The target was a VapC family toxin from a type II toxin-antitoxin system of Brucella. Its site was a mostly helical surface mixing hydrophobic and charged side chains, which a 65-residue minibinder met through its first helix. All structures and outcomes were computed, and none was tested experimentally.

Target sequence: MTTFVDTNILLCMSNPNEEHHQWAIDEFIKCKEAGPTVICDIVYSEFSVGMKNKSDVDTAISAFSVDRLPYTDDALFNAGKVFQIYRHKHKGQKTNVLPDFMIGAIASFHGIPLMTLNKKDYTKYFPALKIICPTK

Starting design: SKEKELKKIKREYLKLIFLEKGAIVYSIIKGGSKKVIKKARKTIKKLEKELKKVVKKYKKVIKKN

A model of the two together, with the target as the first chain:
Amino acid sequence: MTTFVDTNILLCMSNPNEEHHQWAIDEFIKCKEAGPTVICDIVYSEFSVGMKNKSDVDTAISAFSVDRLPYTDDALFNAGKVFQIYRHKHKGQKTNVLPDFMIGAIASFHGIPLMTLNKKDYTKYFPALKIICPTK
Amino acid sequence: SKEKELKKIKREYLKLIFLEKGAIVYSIIKGGSKKVIKKARKTIKKLEKELKKVVKKYKKVIKKN
Repeated sequence: MTTFVDTNILLCMSNPNEEHHQWAIDEFIKCKEAGPTVICDIVYSEFSVGMKNKSDVDTAISAFSVDRLPYTDDALFNAGKVFQIYRHKHKGQKTNVLPDFMIGAIASFHGIPLMTLNKKDYTKYFPALKIICPTK
Repeated sequence: SKEKELKKIKREYLKLIFLEKGAIVYSIIKGGSKKVIKKARKTIKKLEKELKKVVKKYKKVIKKN
């Protein structure tokens, strides 16, 4: 069973001062026992924010043994339609939600659980998406 | 059972390995100390070698039964 991994999980596993550090490592190991762990292009880009070089990003991703899963046109289209619905309801008040919708859309398209610290970002617009998150 | 023991030991080793992998990533984010990264990689290799030996030993015992 494959698991999609959100950016905040990668950062959380990297930093021992994170509140959920131990949970993230323990849960990631459980996911790796069940199958591959994967990230999408949006997570790669978000993870890159704190890195000097592309090679540093590649090294970090390799260290955690996460695989890359490419987008499909169907997942991209669905992300755009979810953003359209969001924008209509909120009149554009929140301007940077499309990355979360792109992450949710690819995980939902493949029917693969998403491991994240923030299930609230996904449950409203992706109700069928299985979320792996801390209970507290 | 020997299967349950192996599973528990594997998780303990993997936790130590992923803590070292996290230290590599943390060092990269903080400026990429080659010394910290090199030490962490050595520790990972040692832990992986030890884990391989433990897994091999348990599989021989399990196979005999």

Each mutant was compared with the reference, the best design up to that point. Edited positions are always the binder's.

## Mutant 1

The edits were K21N and Y26L. K21 had hydrogen-bonded to the target's A63 backbone and packed against A63 and F64, while Y26 lay against target S14 and N15. The mutant was a far poorer predicted binder. N21 kept the hydrogen bond but left F64, L26 only grazed the target, and binder K15 lost its hydrogen bond to target Q22. These losses may have mattered in combination.

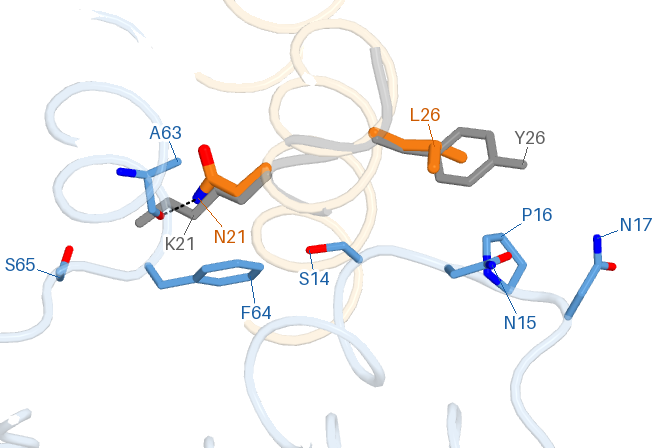
K21N and Y26L near target S14, N15, A63 and F64, with old side chains gray, new ones orange and target residues blue. The close-ups each come from a single predicted structure, whose polar contacts are dashed; some don't hold up in repeat predictions, and the text doesn't count them.

## Mutant 2

K21P accompanied V25I, at a valine nestled among target S14, F47, A60 and F64. A much poorer predicted binder resulted, with no reliable placement on the target. Proline probably disturbed the helix, and isoleucine may have crowded the pocket.

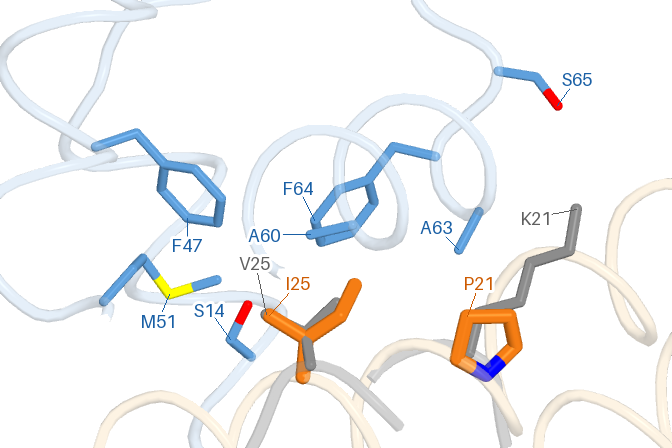
V25I and K21P near target S14, F47, A63 and F64.

## Mutant 3

V25W, I28H and G31Y changed the pocket valine, an isoleucine resting on target M51, D56 and T59, and a loop glycine that brushed target K52. This was a far poorer predicted binder, and its position was uncertain. Tryptophan was plausibly too large for the valine's space.

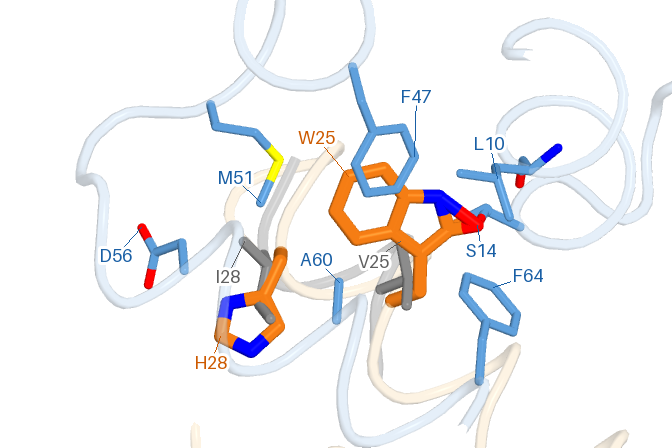
V25W and I28H near target F47, M51, D56 and F64.

## Mutant 4

Here K15N joined V25L and R41L. K15 had bonded to target Q22 and formed a salt bridge with D26, whereas R41, on the second helix, just reached target T59. The combination was a much poorer predicted binder and could not be placed reliably. Losing the charge at 15 or enlarging the residue at 25 could explain this.

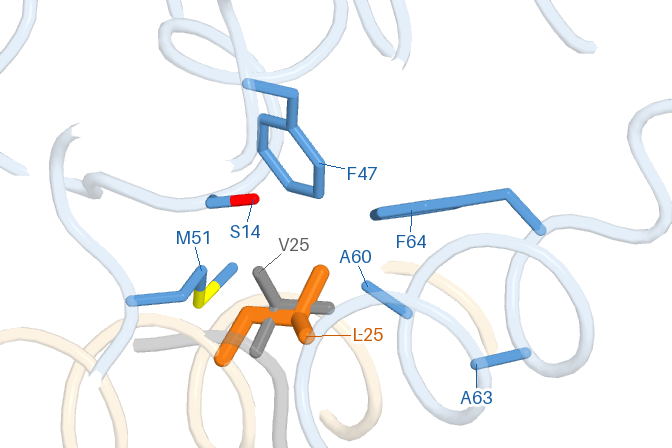
V25L near target S14, F47, A60 and F64.

## Mutant 5

I28T and I29F replaced the isoleucines touching target M51, and R41M altered the peripheral arginine. They gave a far poorer predicted binder. F29 reached target F47, G50 and M51, but T28 retained only D56, and M41 made no lasting contact. Binder V25 lost target F47 and binder K21 lost target F64, suggesting that the new ring displaced existing packing.

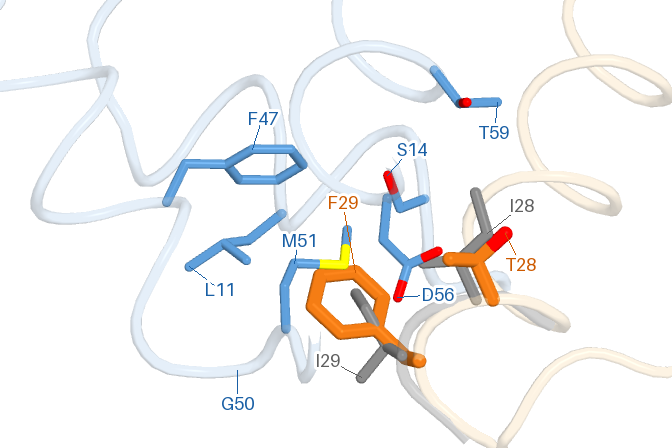
I29F and I28T near target F47, G50, M51 and D56.

## Mutant 6

R11K was combined with K15T and V25Y. R11 had lain against target K30 and formed a salt bridge with E33. The mutant proved a much poorer predicted binder, without a dependable bound structure. Lysine preserved the charge at 11, so the uncharged T15 and bulky Y25 were likelier causes.

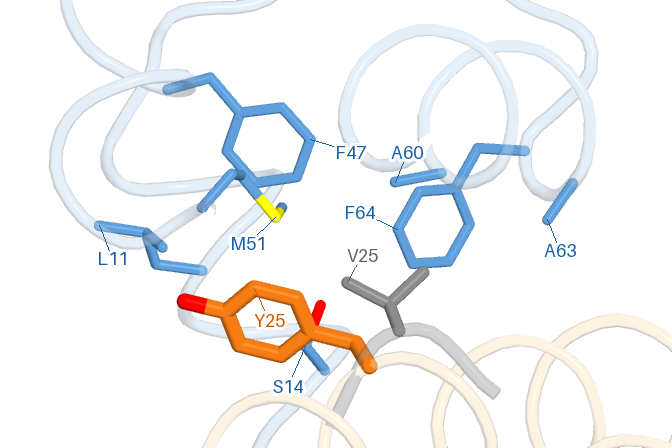
V25Y, laid onto the earlier design's pose, near target S14, F47, A60 and F64.

## Mutant 7

F18Y, at a ring packed against target F28, I29 and F64, was paired with V25L. The pair made a far poorer predicted binder. Y18 added target M13, while L25 lost target A60. A hydroxyl may have suited this hydrophobic patch badly, or leucine may have fitted the pocket less closely.

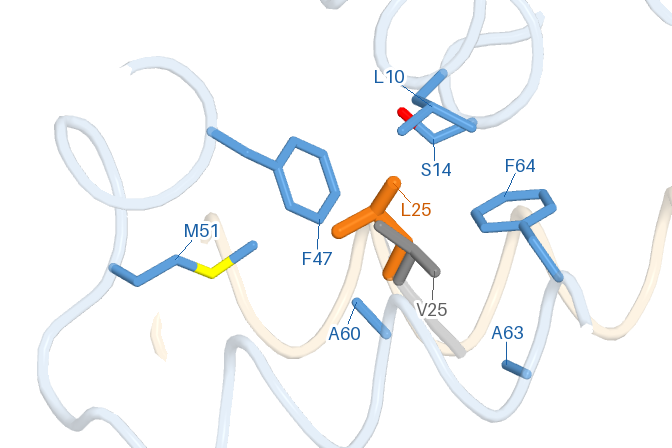
V25L near target S14, F47, A60 and F64.

## Mutant 8

K15Q, K21L and I28V changed the residues facing target D26, A63 and M51, respectively. The result was a much poorer predicted binder whose placement was unresolved. Removing a salt bridge while shortening a packing side chain probably contributed.

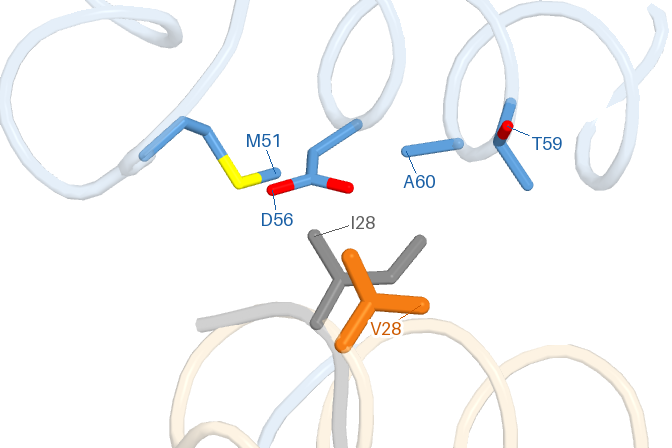
I28V near target M51, D56 and T59.

## Mutant 9

R11F, K21D and Y26Q replaced the partners of target E33, A63 and S14, respectively. This mutant was a far poorer predicted binder. No trustworthy complex emerged, leaving the cause unclear, although aspartate generally favors helices less than lysine does.

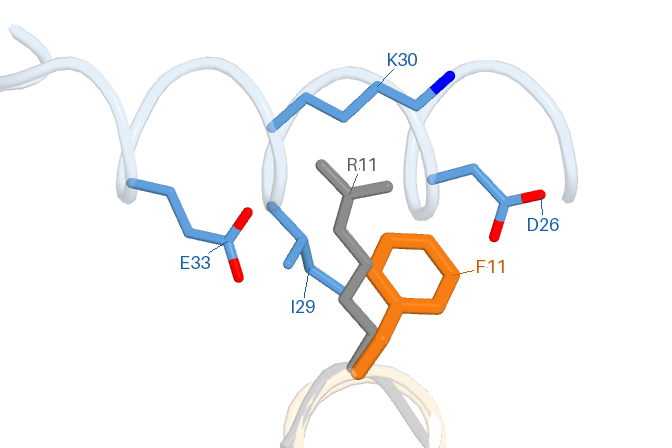
R11F near target D26, I29, K30 and E33.

## Mutant 10

Y26F and I28M altered the ring beside target S14 and N15 and the isoleucine on target M51, D56 and T59. The mutant was about as good a predicted binder as the reference, which was retained. F26 added target P16, suggesting that the hydroxyl was dispensable. M28 held D56 and T59 but lost M51, and binder K21 and V25 lost target F64 and F47, respectively, at no evident net cost.

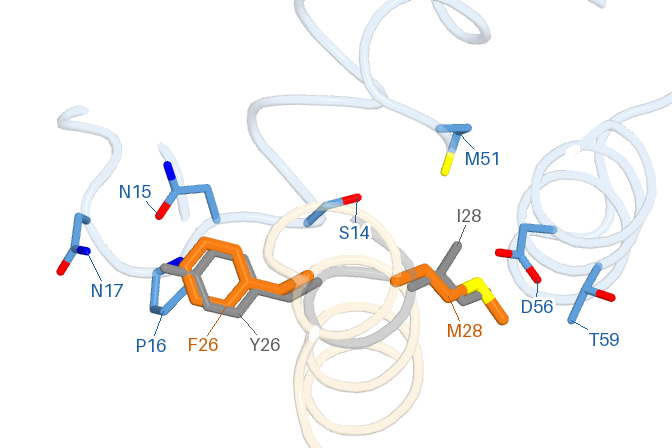
I28M and Y26F near target S14, N15, P16, D56 and T59.

## Mutant 11

R11N and K15M neutralized the residues paired with target E33 and D26. A far poorer predicted binder followed. N11 had no persistent contact, and M15 only skimmed target Q22 and I29. This acidic edge apparently needed positive charge from the binder.

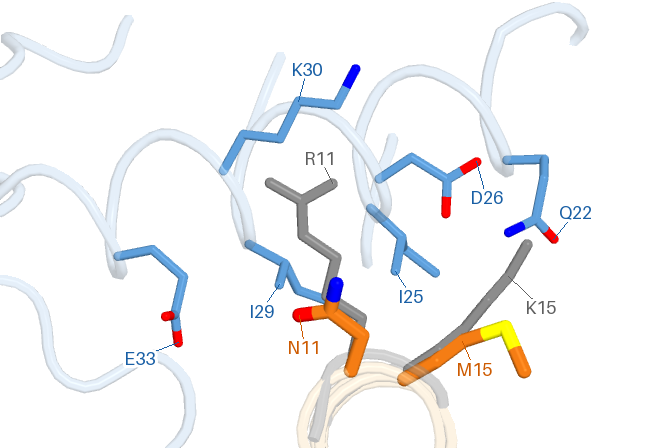
K15M and R11N near target Q22, D26, I29 and E33.

## Mutant 12

L14R replaced a leucine on target I29, and Y26M the ring on target S14 and N15. Together they produced a much poorer predicted binder. M26 kept the ring's contacts, while R14 traded I29 for a salt bridge with target E33. Binder R11 stopped packing against E33, and binder K15 lost target Q22. The new bridge perhaps failed to repay those losses.

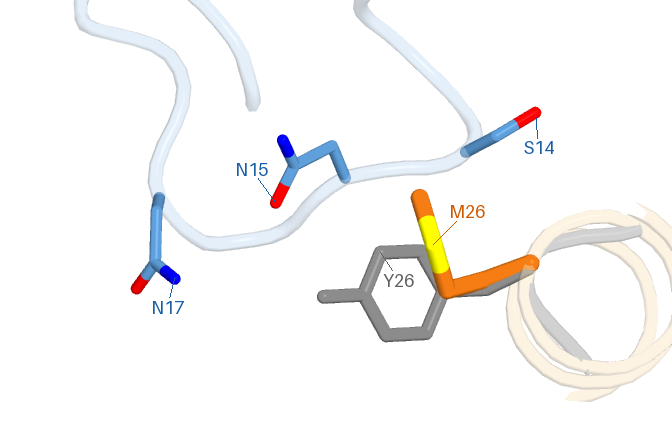
Y26M near target S14, N15 and N17.

## Mutant 13

L14F and F18K changed the residues sharing target I29, of which F18 also touched F28 and F64. The mutant was a far poorer predicted binder, with an undetermined position. Burying lysine's charge in a hydrophobic patch was the likeliest cause.

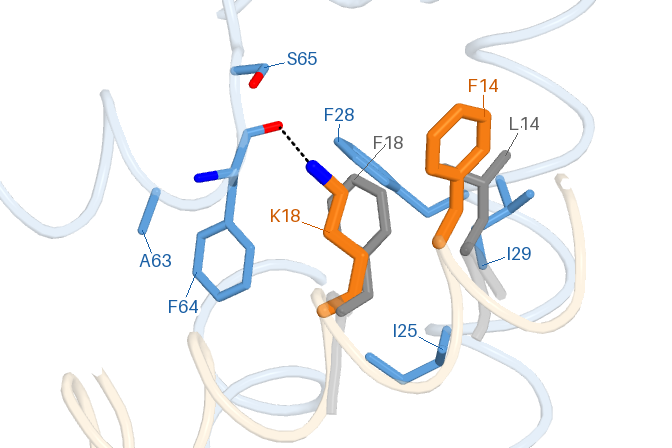
F18K and L14F near target I25, F28, I29 and F64.

## Mutant 14

L14K and F18L changed the same pair of residues on target I29. This was a better predicted binder and became the reference, carrying both edits forward. K14 still packed on I29, presumably through its hydrocarbon stem. L18 kept target F28, I29 and F64 and added I25, so a flexible aliphatic side chain may have fitted better than the ring. The gain came despite binder R11 and K21 losing their packing on target E33 and F64, respectively.

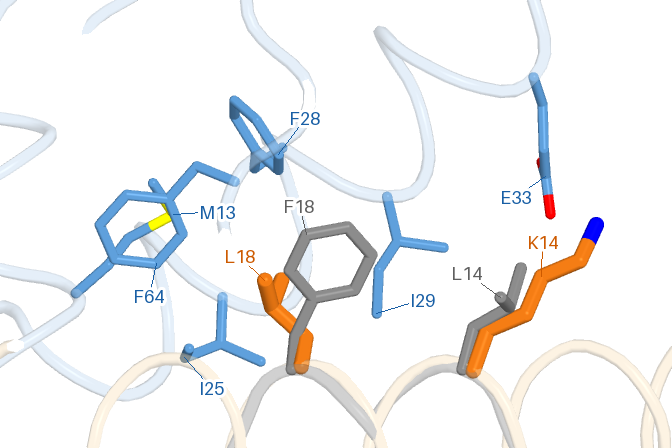
F18L and L14K near target I25, F28, I29 and F64.

## Mutant 15

I28E and R41Y replaced an isoleucine now resting on target D56 and T59 and the arginine grazing T59. Against the new reference, this was a much poorer predicted binder. Y41 remained marginal, while E28 kept its packing but put a negative charge beside D56. Repulsion was the probable cause.

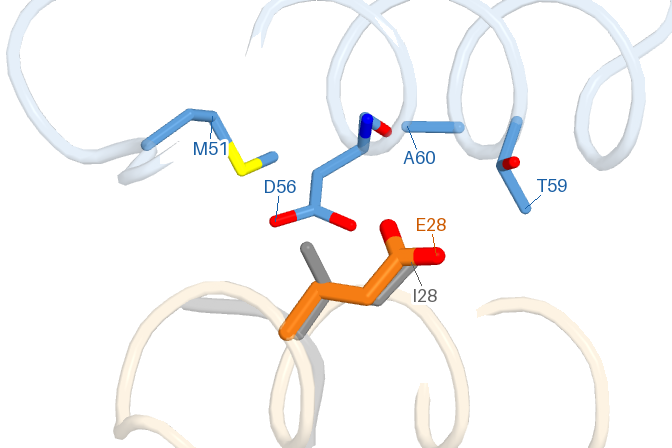
I28E near target M51, D56 and T59.

## Mutant 16

K15R changed the lysine bridging to target D26 and now packing on I29, while K59N changed a binder residue with no stable target contact. The mutant was a comparable predicted binder and was not adopted. R15 kept the lysine's contacts and hydrogen-bonded to target Q22, binder K14 gained a salt bridge with target E33, and N59 stayed out of contact. The additions brought no clear benefit, suggesting that either basic residue served at 15.

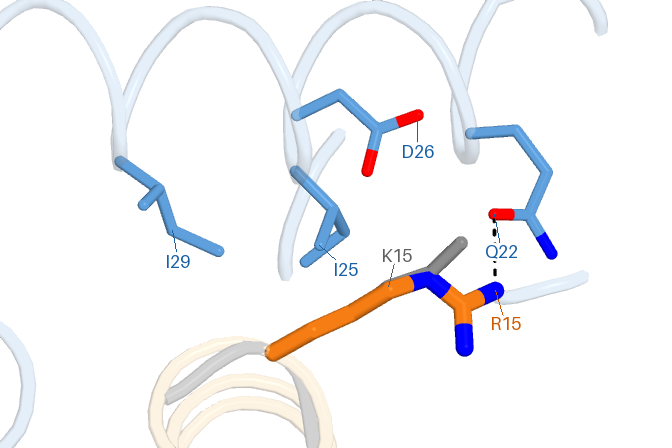
K15R near target Q22, D26 and I29.

## Mutant 17

R11K altered the partner of target E33, I17L a residue without steady contact, and G22I a glycine lying close to target M13, S14 and F64. The outcome was a far poorer predicted binder. K11 kept the salt bridge and L17 remained uninvolved. I22 reached target I25, but binder L18 lost target I25 and F64, and binder V25 lost target S14. Although binder Y26 gained target P16, the bulk at 22 probably wedged the central surfaces apart.

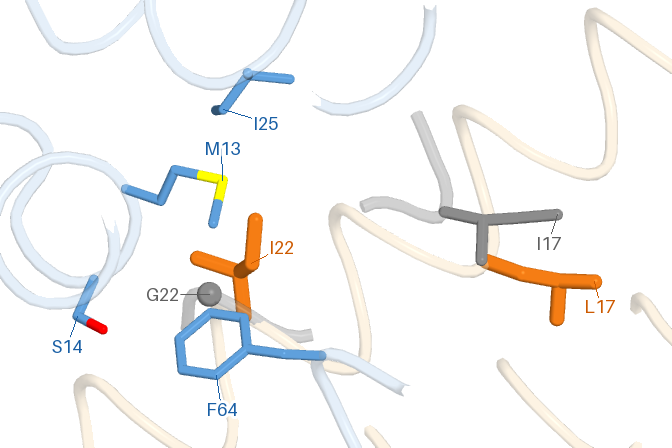
G22I and I17L near target M13, S14, I25 and F64.

## Mutant 18

R11F, K15R and K21N replaced the residues bonded to target E33, D26 and the A63 backbone, respectively. The mutant was a better predicted binder, and all three edits entered the reference. F11 packed on target D26 and I29, R15 kept the D26 bridge but left I29, and N21 preserved the backbone bond. Binder K14 took over the bridge to E33, which may have freed position 11 for packing. No single edit could be credited.

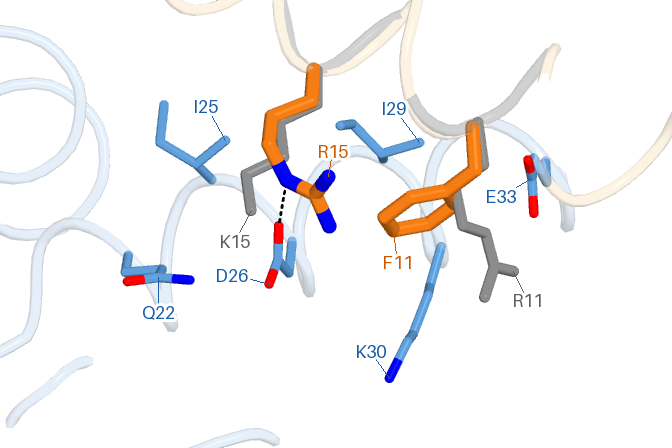
K15R and R11F near target D26, I29 and E33.

## Mutant 19

Y26L replaced the ring on target S14 and N15, and K38E a binder residue without steady contact. The mutant was neither a better nor a poorer predicted binder, so the reference stood. L26 only brushed target S14 and P16, and E38 made no lasting contact. The ring thus seemed optional here. Mutant 1 had also combined L26 with N21, and the contacts did not explain why that background fared so differently.

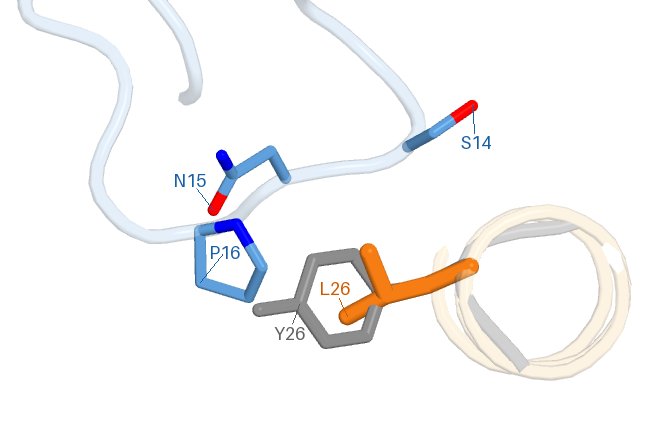
Y26L near target S14, N15 and P16.

## Final design and target preferences

The best design overall was mutant 18, carrying R11F, L14K, K15R, F18L and K21N. It was a better predicted binder than the starting design, and its interface was modelled with confidence.

Final sequence: SKEKELKKIKFEYKRLILLENGAIVYSIIKGGSKKVIKKARKTIKKLEKELKKVVKKYKKVIKKN

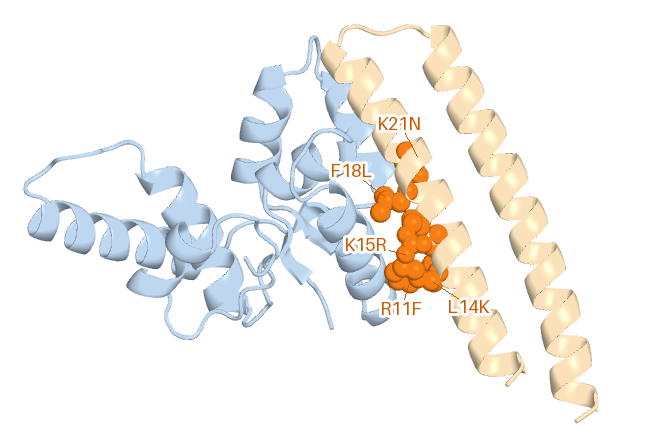
The final complex, with the target pale blue, the binder pale orange and side chains that differ from the start as orange spheres.

Because edits always came in groups, preferences at single positions remained inferences. The predictions favored a closely fitted hydrophobic center on the binder's first helix: leucine at 18 against target I25, F28, I29 and F64, supported by the untested L19, and valine at 25 among target S14, F47, A60 and F64. Position 28 suited isoleucine or methionine over target D56 and T59, and position 22 suited glycine.

At the acidic edge, the predictions favored lysine or arginine at 15 for target D26, together with a basic partner for target E33. With lysine at 14 filling that role and covering target I29, position 11 accepted phenylalanine. Lysine or asparagine at 21 could bond to the target's A63 backbone, while position 26 was more permissive. The changes to avoid were extra bulk at 22 or 25, charge at 18, proline at 21, loss of the positive charge at 15, and an acidic residue beside target D56.